Our target is an acylphosphatase from Actinomyces, with this sequence: MPEGPGATTAQGPGQEDPTAGRAGRAPGTRSVHVLVSGTVQGVGFRYYCQEEAQRLGLAGTVRNLDDGDVEVLARGPRHRVDALIAWLHRGPRWSRVTGVRVTEVSPDAVRGTSFQVGN

Our starting binder has this sequence: SPEERARRLKEIIETLATITDLSVFIGDAIEDGRSPATVRSELRRLRGLFRRLRRAIAALRAA

Folding the sequences together gives this model.
């Protein structure tokens, strides 16, 4: 299965009174910081990532880091962010992805409404 | 100064890395038969990177 059960594990738990805690959630939106390791620089990664993220309608950026990793910030509908993460595990044709580390971040950490190469 | 020269050299290396990334992407786009408009857009981005590289080289020479 491409997306894990965890992406939908909150599959409509029944009504819980009081529901105040659930009203504070934004269940349809995900904001992430992703570090991609491997042979991921100099292989077109940032531009393929931008293309994929734009196709998915996500906001964010992709950057090369000095340590050789690629950094991605992404915000948007949960299933679309999940799809981008799945793509990052594969990478473009000439890459070899050896690691993908995902961290949840505040929506405010991902600026803007479009997706761009950051460097 | 040695510090300024090192900084300029790093800038040149980073710009070259970006040119390499974009060149791979453009080459694949051409091989895959993508639209002329798509290829022209990416070529415009590449031209901008060469200008950035030229400026970084000039700055290194001035350091």
């Amino acid at each position: 299965m491409p997306e894990g059960p965890g992406a939908t594990t909150a599959q409509g738990p029944g009504q819980e009174d009081p529901t105040a805690g659930r009203a504070g959630r934004a269940p349809g939106t995900r904001s992430v910081h992703v570090l991609v390791s491997g042979t991921v620089q100099g292989v077109g990664f940032r531009y393929y990532c931008q293309e994929e993220a734009q196709r998915l309608g996500l906001a964010g950026t992709v950057r090369n880091l000095d340590d050789g990793d690629v950094e991605v910030l992404a915000r948007g509908p949960r299933h679309r962010v999940d799809a981008l993460i799945a793509w990052l595990h594969r990478g473009p044709r000439w890459s070899r992805v050896t690691g993908v580390r995902v961290t949840e971040v505040s929506p405010d950490a991902v600026r803007g409404t479009s997706f761009q190469v950051g460097n | 100064s040695p510090e300024e020269r090192a900084r300029r050299l790093k800038e040149i290396i980073e710009t070259l890395a970006t040119i390499t990334d974009l060149s791979v992407f453009i080459g694949d786009a051409i091989e895959d038969g993508r639209s002329p408009a798509t290829v022209r857009s990416e070529l415009r981005r590449l031209r901008g990177l060469f200008r950035r590289l030229r400026r970084a080289i000039a700055a290194l020479r001035a350091a």

Every structure and binding effect here is predicted by computation rather than measured in a laboratory.

We begin with p.Phe25Trp, in the binder's first helix, where Phe25 rests against the target's Tyr47, Tyr48 and Glu51. This variant is predicted to bind less tightly than the running best, our starting design. It has no reliable placement on the target, so we can only suspect that tryptophan's larger ring is awkward here.

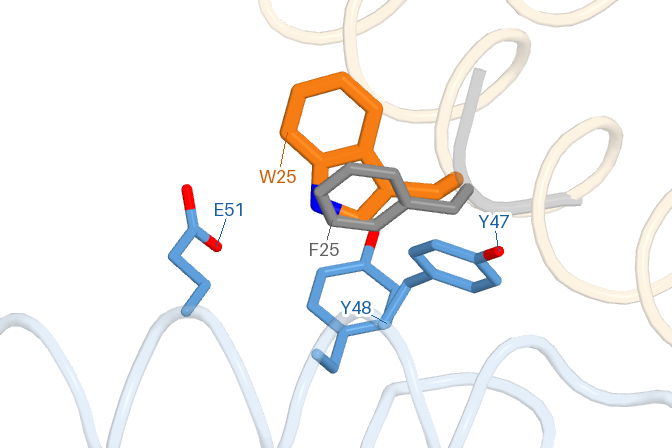
Here is p.Phe25Trp, with the old side chain gray, the new one orange, and target Tyr47, Tyr48 and Glu51 blue. Here and below, any dashes link polar atoms that lie close in one sampled model; the discussion ignores those that don't recur across predictions.

Next comes p.Ala17Val + p.Asp21Ser. The binder's Ala17 just grazes target Arg46. Its Asp21 forms a salt bridge with that arginine, lies against target Tyr47, and hydrogen-bonds to the backbone of the target's Gly42, Val43 and Gly44 loop. After these mutations, the binder is expected to bind far more loosely. No trustworthy complex emerges. Short, uncharged serine probably cannot do aspartate's job, though this design doesn't separate the two mutations.

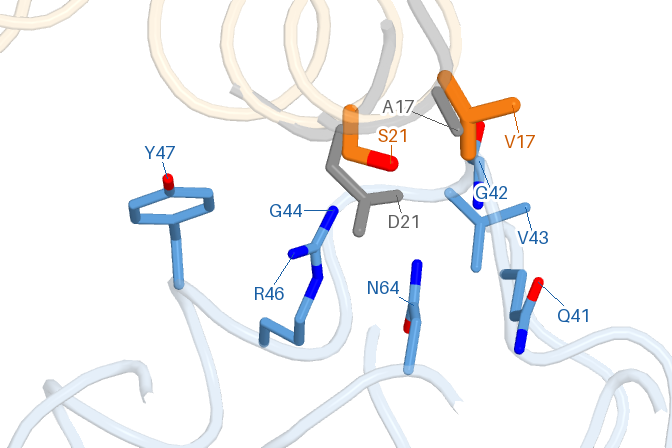
We see p.Ala17Val + p.Asp21Ser overlaid on the earlier pose, near target Gly42, Val43, Gly44 and Arg46.

Now take p.Asp21Asn alone, which puts an amide of similar size where the carboxylate meets that loop and arginine. We predict that introducing it will sharply lower binding. Its contacts are uncertain, but shape seems not to be enough. A carboxylate can accept hydrogen bonds from backbone NH groups on both oxygens while pairing with arginine; asparagine gives up one oxygen and the charge.

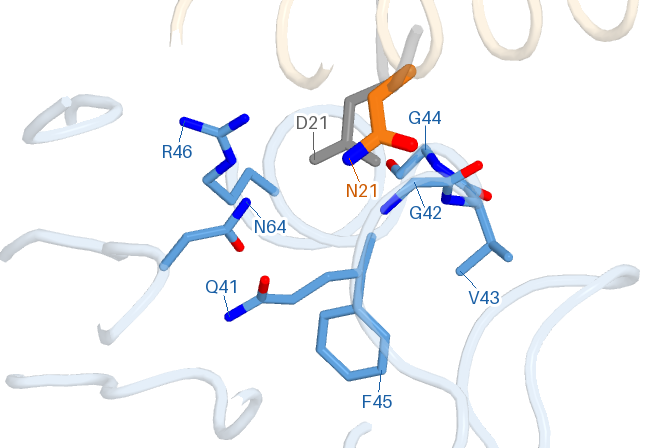
The p.Asp21Asn variant is laid onto the earlier pose, beside target Gly42, Val43, Gly44 and Arg46.

One position back, p.Thr20Leu replaces a binder threonine that lies against target Gly42. With this mutation, the modelled binder holds the target more firmly. Leucine touches the same glycine. Glycine leaves its backbone exposed, and a larger nonpolar side chain may cover that surface better; leucine also favors a helix more than threonine does. We carry p.Thr20Leu forward in the new running best.

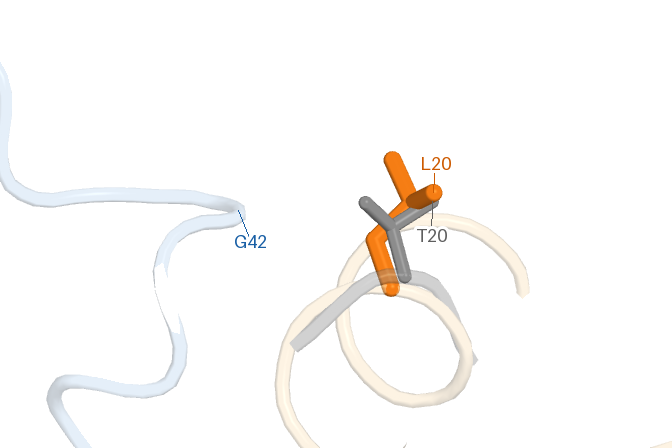
This view shows p.Thr20Leu next to target Gly42.

Consider p.Thr18Gln + p.Arg45Ser. The binder's Thr18 nestles against target Arg46 and Tyr47, hydrogen-bonding to that arginine and to the backbone of target Asn119. Arg45, on the binder's second helix, leans on the same tyrosine. The predicted effect, judged against the running best, is roughly neutral, so neither mutation is kept. Binder Gln18 retains the backbone bond and swaps the bond to arginine for one to tyrosine, while Ser45 makes no lasting contact. Elsewhere, binder Asp32 pairs with target Arg93, and binder Glu14 is no longer close to the like-charged target Asp66. Gains and losses may simply cancel.

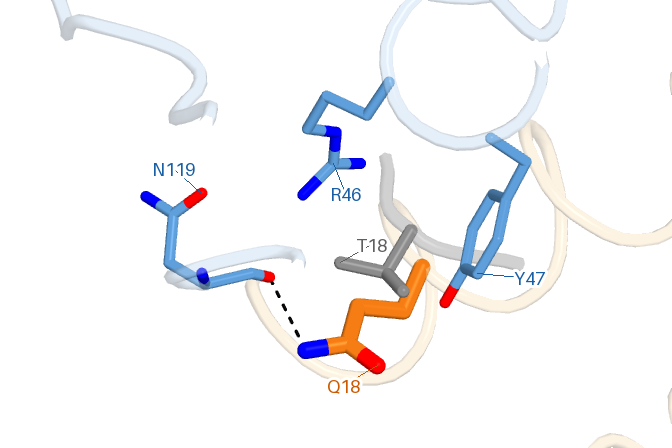
Here p.Thr18Gln appears among target Arg46, Tyr47 and Asn119.

In p.Val24Tyr + p.Phe25Tyr, we change binder Val24, which touches target Val43, Gly44 and Trp94, along with its neighbor against target Tyr47, Tyr48 and Glu51. For this variant, we'd expect binding to be much weaker than the running best's. We get no dependable picture of the complex. Crowding is plausible, since both side chains grow, but either could be responsible.

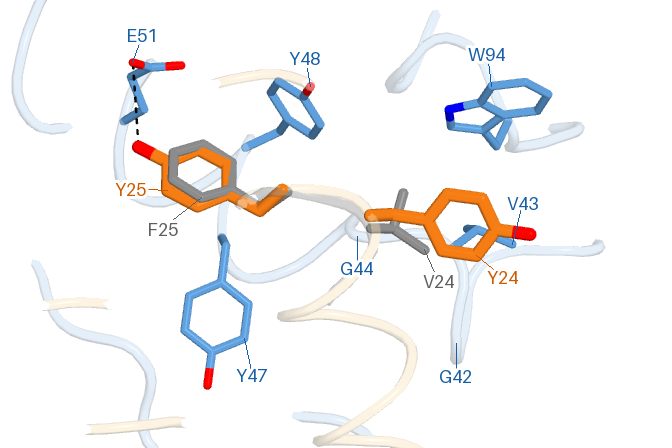
The p.Val24Tyr + p.Phe25Tyr pair is drawn with target residues including Val43, Tyr47, Tyr48 and Trp94.

With p.Asp21Lys, we reverse the charge of the binder residue that engages the target's glycine-rich loop and Arg46. This variant is predicted to bind far less tightly than the running best. Its position is unresolved, but a positive amine presumably suits neither the backbone NH groups nor the positive arginine.

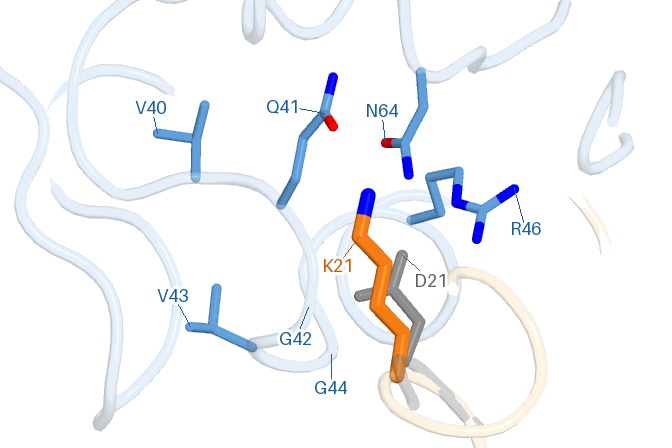
We see p.Asp21Lys superimposed on the earlier pose, by target Gly42, Val43, Gly44 and Arg46.

What about p.Thr18Tyr, which puts a ring where the binder's threonine meets target Arg46, Tyr47 and Asn119? After this mutation, the binder is predicted to bind more loosely. The tyrosine touches those residues and target Val117, and hydrogen-bonds to target Gly118 and Asn119; binder Asp32 also pairs with target Arg93. So a broader footprint is no guarantee. The hydrogen bond to target Arg46 disappears, but the glutamine design loses it too at no net cost, so the contacts don't settle the reason.

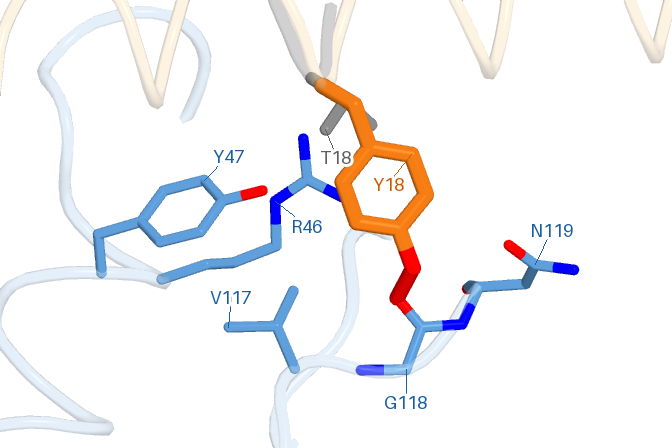
Target Arg46, Tyr47, Val117, Gly118 and Asn119 are shown around p.Thr18Tyr.

The design p.Thr18Ser + p.Leu20Glu trims that same threonine and puts a charge where the binder's leucine covers target Gly42. Introducing the pair is expected to lower binding greatly. No convincing arrangement is found. Both mutations reduce nonpolar surface, and glutamate may be costly to shield from water, but we can't apportion the loss.

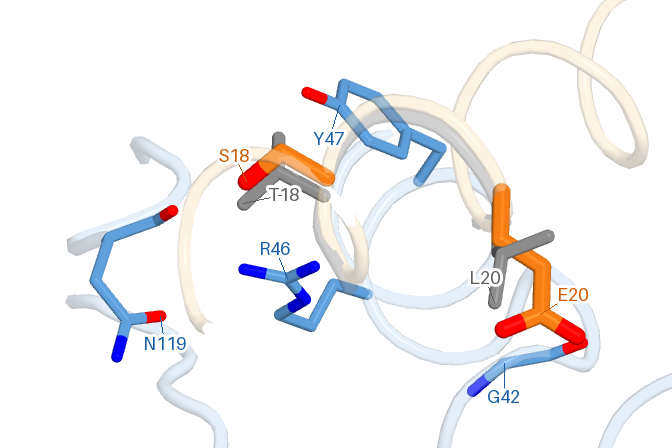
Here p.Thr18Ser + p.Leu20Glu is set onto the earlier pose, with target Gly42, Arg46, Tyr47 and Asn119.

Now p.Asp21Val offers a nonpolar side chain to the target loop and Arg46 that aspartate holds. With it, the modelled binder holds the target far less firmly. We can't read new contacts with any confidence. Valine, like serine, asparagine and lysine, lacks the carboxylate, which points to that group as the feature this site needs.

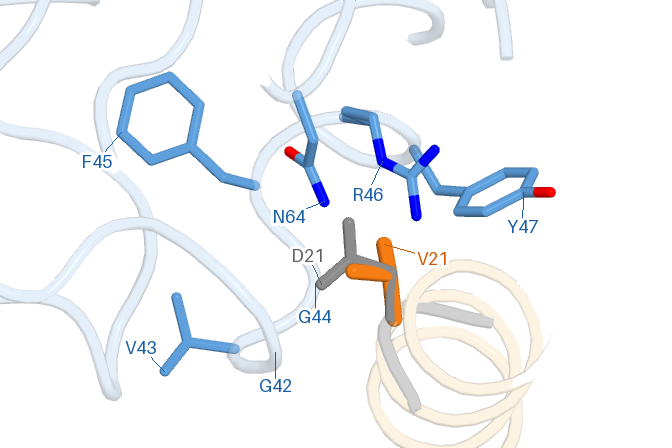
The p.Asp21Val variant is overlaid on the earlier pose, near target Gly42, Val43, Gly44 and Arg46.

Then there is p.Thr18Asp + p.Leu22Phe. Binder Thr18 contacts target Arg46, Tyr47 and Asn119, and binder Leu22 sits against that tyrosine. The computed effect on binding is a large reduction from the running best. The new aspartate makes a salt bridge to the arginine but drops threonine's other contacts, and phenylalanine still meets the tyrosine. Binder Glu14 also leaves the vicinity of target Asp66. Lost contacts or added bulk may outweigh these favorable-looking electrostatics.

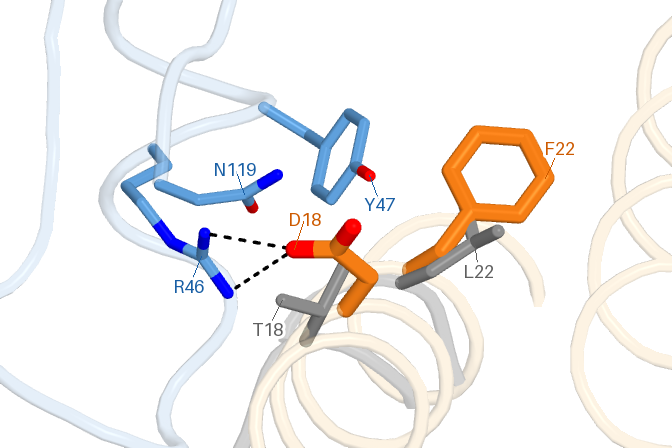
This view shows p.Thr18Asp + p.Leu22Phe with target Arg46, Tyr47 and Asn119.

Taking p.Leu22Phe by itself isolates the binder leucine that touches target Tyr47. For this variant, we'd expect binding to be far weaker than the running best's. This time the binder can't be placed reliably. Phenylalanine is enough to cause a large predicted loss, perhaps because its rigid ring fits beside the tyrosine less well than leucine does. That leaves the effect of aspartate at binder position 18 unknown.

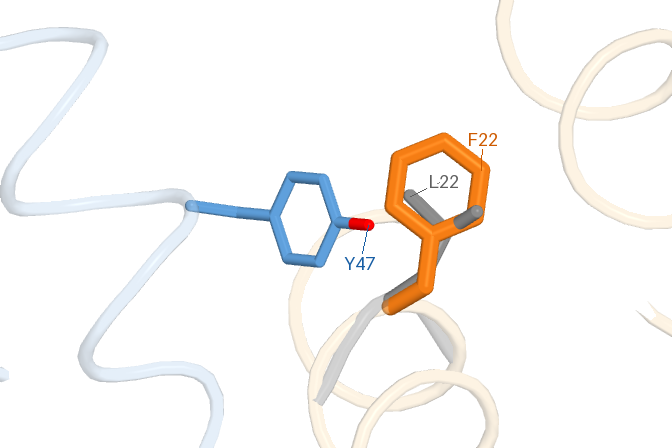
Here p.Leu22Phe is superimposed on the earlier pose beside target Tyr47.

Toward the start of the first helix, p.Lys10His changes a binder lysine that only brushes target Asp66 in the running best, though they form a salt bridge in the starting design. This variant is predicted to bind much less tightly. There is no clear bound structure. Shorter, mostly neutral histidine may forfeit a charge attraction, but so light a contact hardly explains so large a drop.

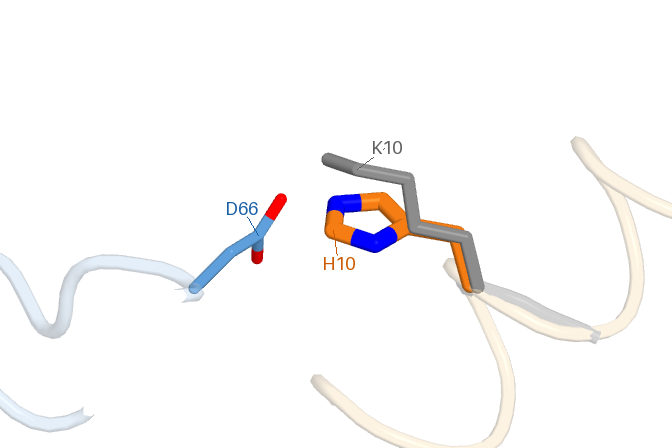
We see p.Lys10His laid onto the earlier pose, with target Asp66.

In p.Ala17Gly + p.Arg45Asn, both binder helices change. In the running best, Ala17 hydrogen-bonds through its backbone to target Arg46, and binder Arg45 rests on target Tyr47. After these mutations, the binder is expected to bind far more loosely. Its contacts can't be assigned. Glycine and asparagine are both poor helix formers, so either or both might unsettle the binder's fold.

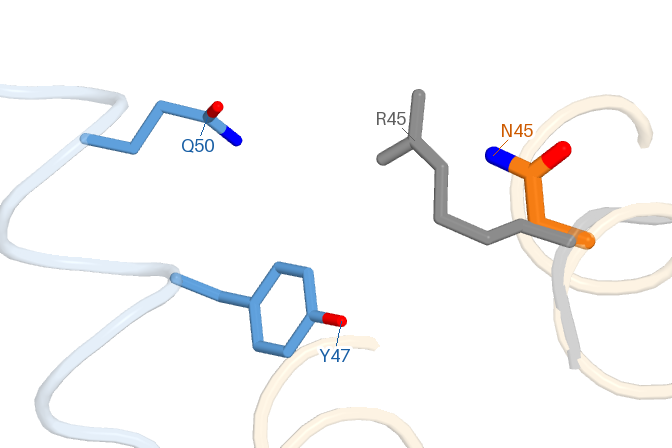
The p.Arg45Asn mutation is overlaid on the earlier pose, near target Tyr47 and Gln50.

Next is p.Glu14Asp + p.Glu42Leu. Binder Glu14 sits near the similarly negative target Asp66, while Glu42, on the binder's second helix, has no consistent partner on the target. We predict that introducing the pair will raise binding greatly. Binder Asp14 is still near that negative charge, and Leu42 still has no steady contact. Elsewhere, binder Asp28 settles against target Arg93, binder Asp32 forms a salt bridge with it, and binder Arg45 hydrogen-bonds to target Gln50. The shorter acid may ease repulsion, or leucine may stabilize the helices; neither is tested alone. Both join the running best.

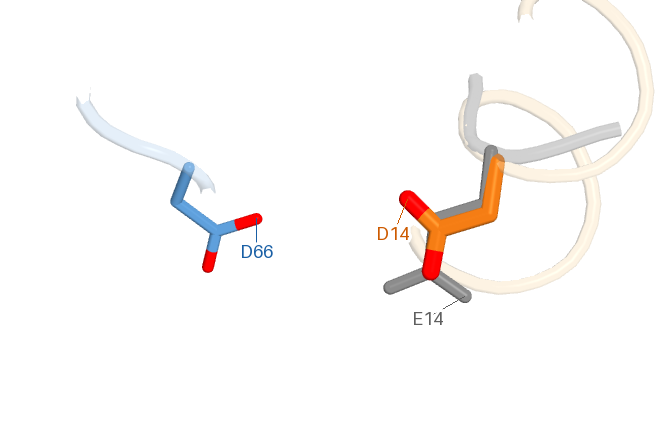
Here p.Glu14Asp appears beside target Asp66.

On that background comes p.Lys10Arg + p.Leu22Tyr. Binder Lys10 now has a salt bridge to target Asp66, and binder Leu22 still touches target Tyr47. With these mutations, the modelled binder holds the target far less firmly. Arg10 loses the bridge despite keeping the charge. Binder Tyr22 meets target Tyr47, but binder Arg45 stops resting on that ring, binder Asp28 loses its close packing with target Arg93, and binder Asp14 is no longer near target Asp66. An aromatic at position 22 may again disturb the fit, although the lost bridge could matter too.

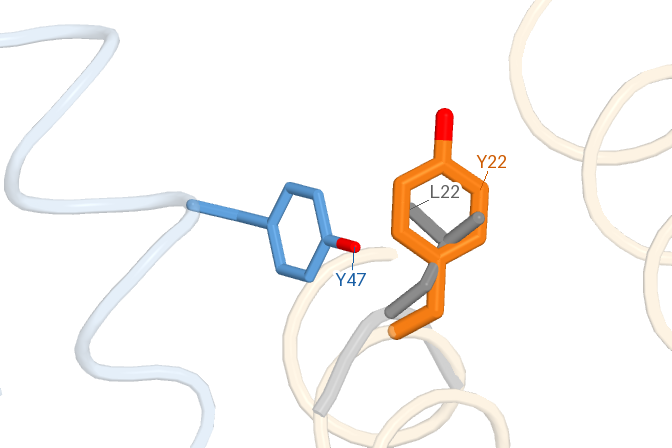
This view shows p.Leu22Tyr with target Tyr47.

Now consider p.Ile12Val + p.Arg45Gln. Ile12, on the binder's first helix, makes no lasting target contact, while binder Arg45 leans on target Tyr47 and hydrogen-bonds to target Gln50. The predicted effect, judged against the running best, is an improvement, and both mutations are kept. Val12 also lacks a steady partner, Gln45 only skims the tyrosine, and binder Asp28 now presses against target Trp94. A subtle shift in seating is possible, but the contacts don't clearly explain the gain or say which mutation supplies it.

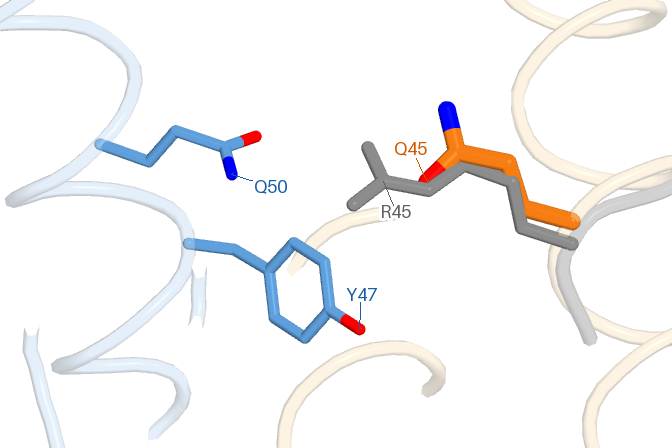
The p.Arg45Gln mutation is drawn with target Tyr47 and Gln50.

That makes our best design p.Ile12Val + p.Glu14Asp + p.Thr20Leu + p.Glu42Leu + p.Arg45Gln. Its interface is confidently modelled, and it is predicted to bind far better than the start.

Its sequence is: SPEERARRLKEVIDTLATILDLSVFIGDAIEDGRSPATVRSLLRQLRGLFRRLRRAIAALRAA

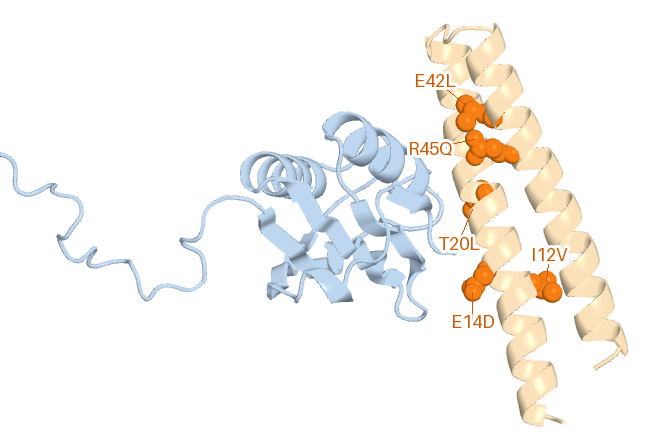
The whole final complex shows the target in pale blue, the binder in pale orange, and side chains that differ from the start as orange spheres.

So what does this target want? Above all, the predictions favor aspartate at binder position 21, meeting the target's Gly42 to Gly44 backbone and Arg46. Around it, they favor closely fitted nonpolar binder residues: Leu20 over target Gly42, Val24 by target Val43, and Leu22 and Phe25 against target Tyr47. Small, polar Thr18 links the binder to target Arg46 and Asn119.

Farther out, the favored design matches charges. Binder Lys10 pairs with target Asp66. Binder Asp28 and Asp32 pair with target Arg93, and binder Arg34 with target Glu51, though no mutation tests these pairings. Binder position 45 need not be arginine, and positions off the interface are worth exploring, since both improving pairs include one.

The predictions argue against replacing the binder's Asp21, putting histidine at 10, putting aromatic rings at 18 or 22, or enlarging Phe25, and less certainly against bulk at 24 or a negative charge at 20.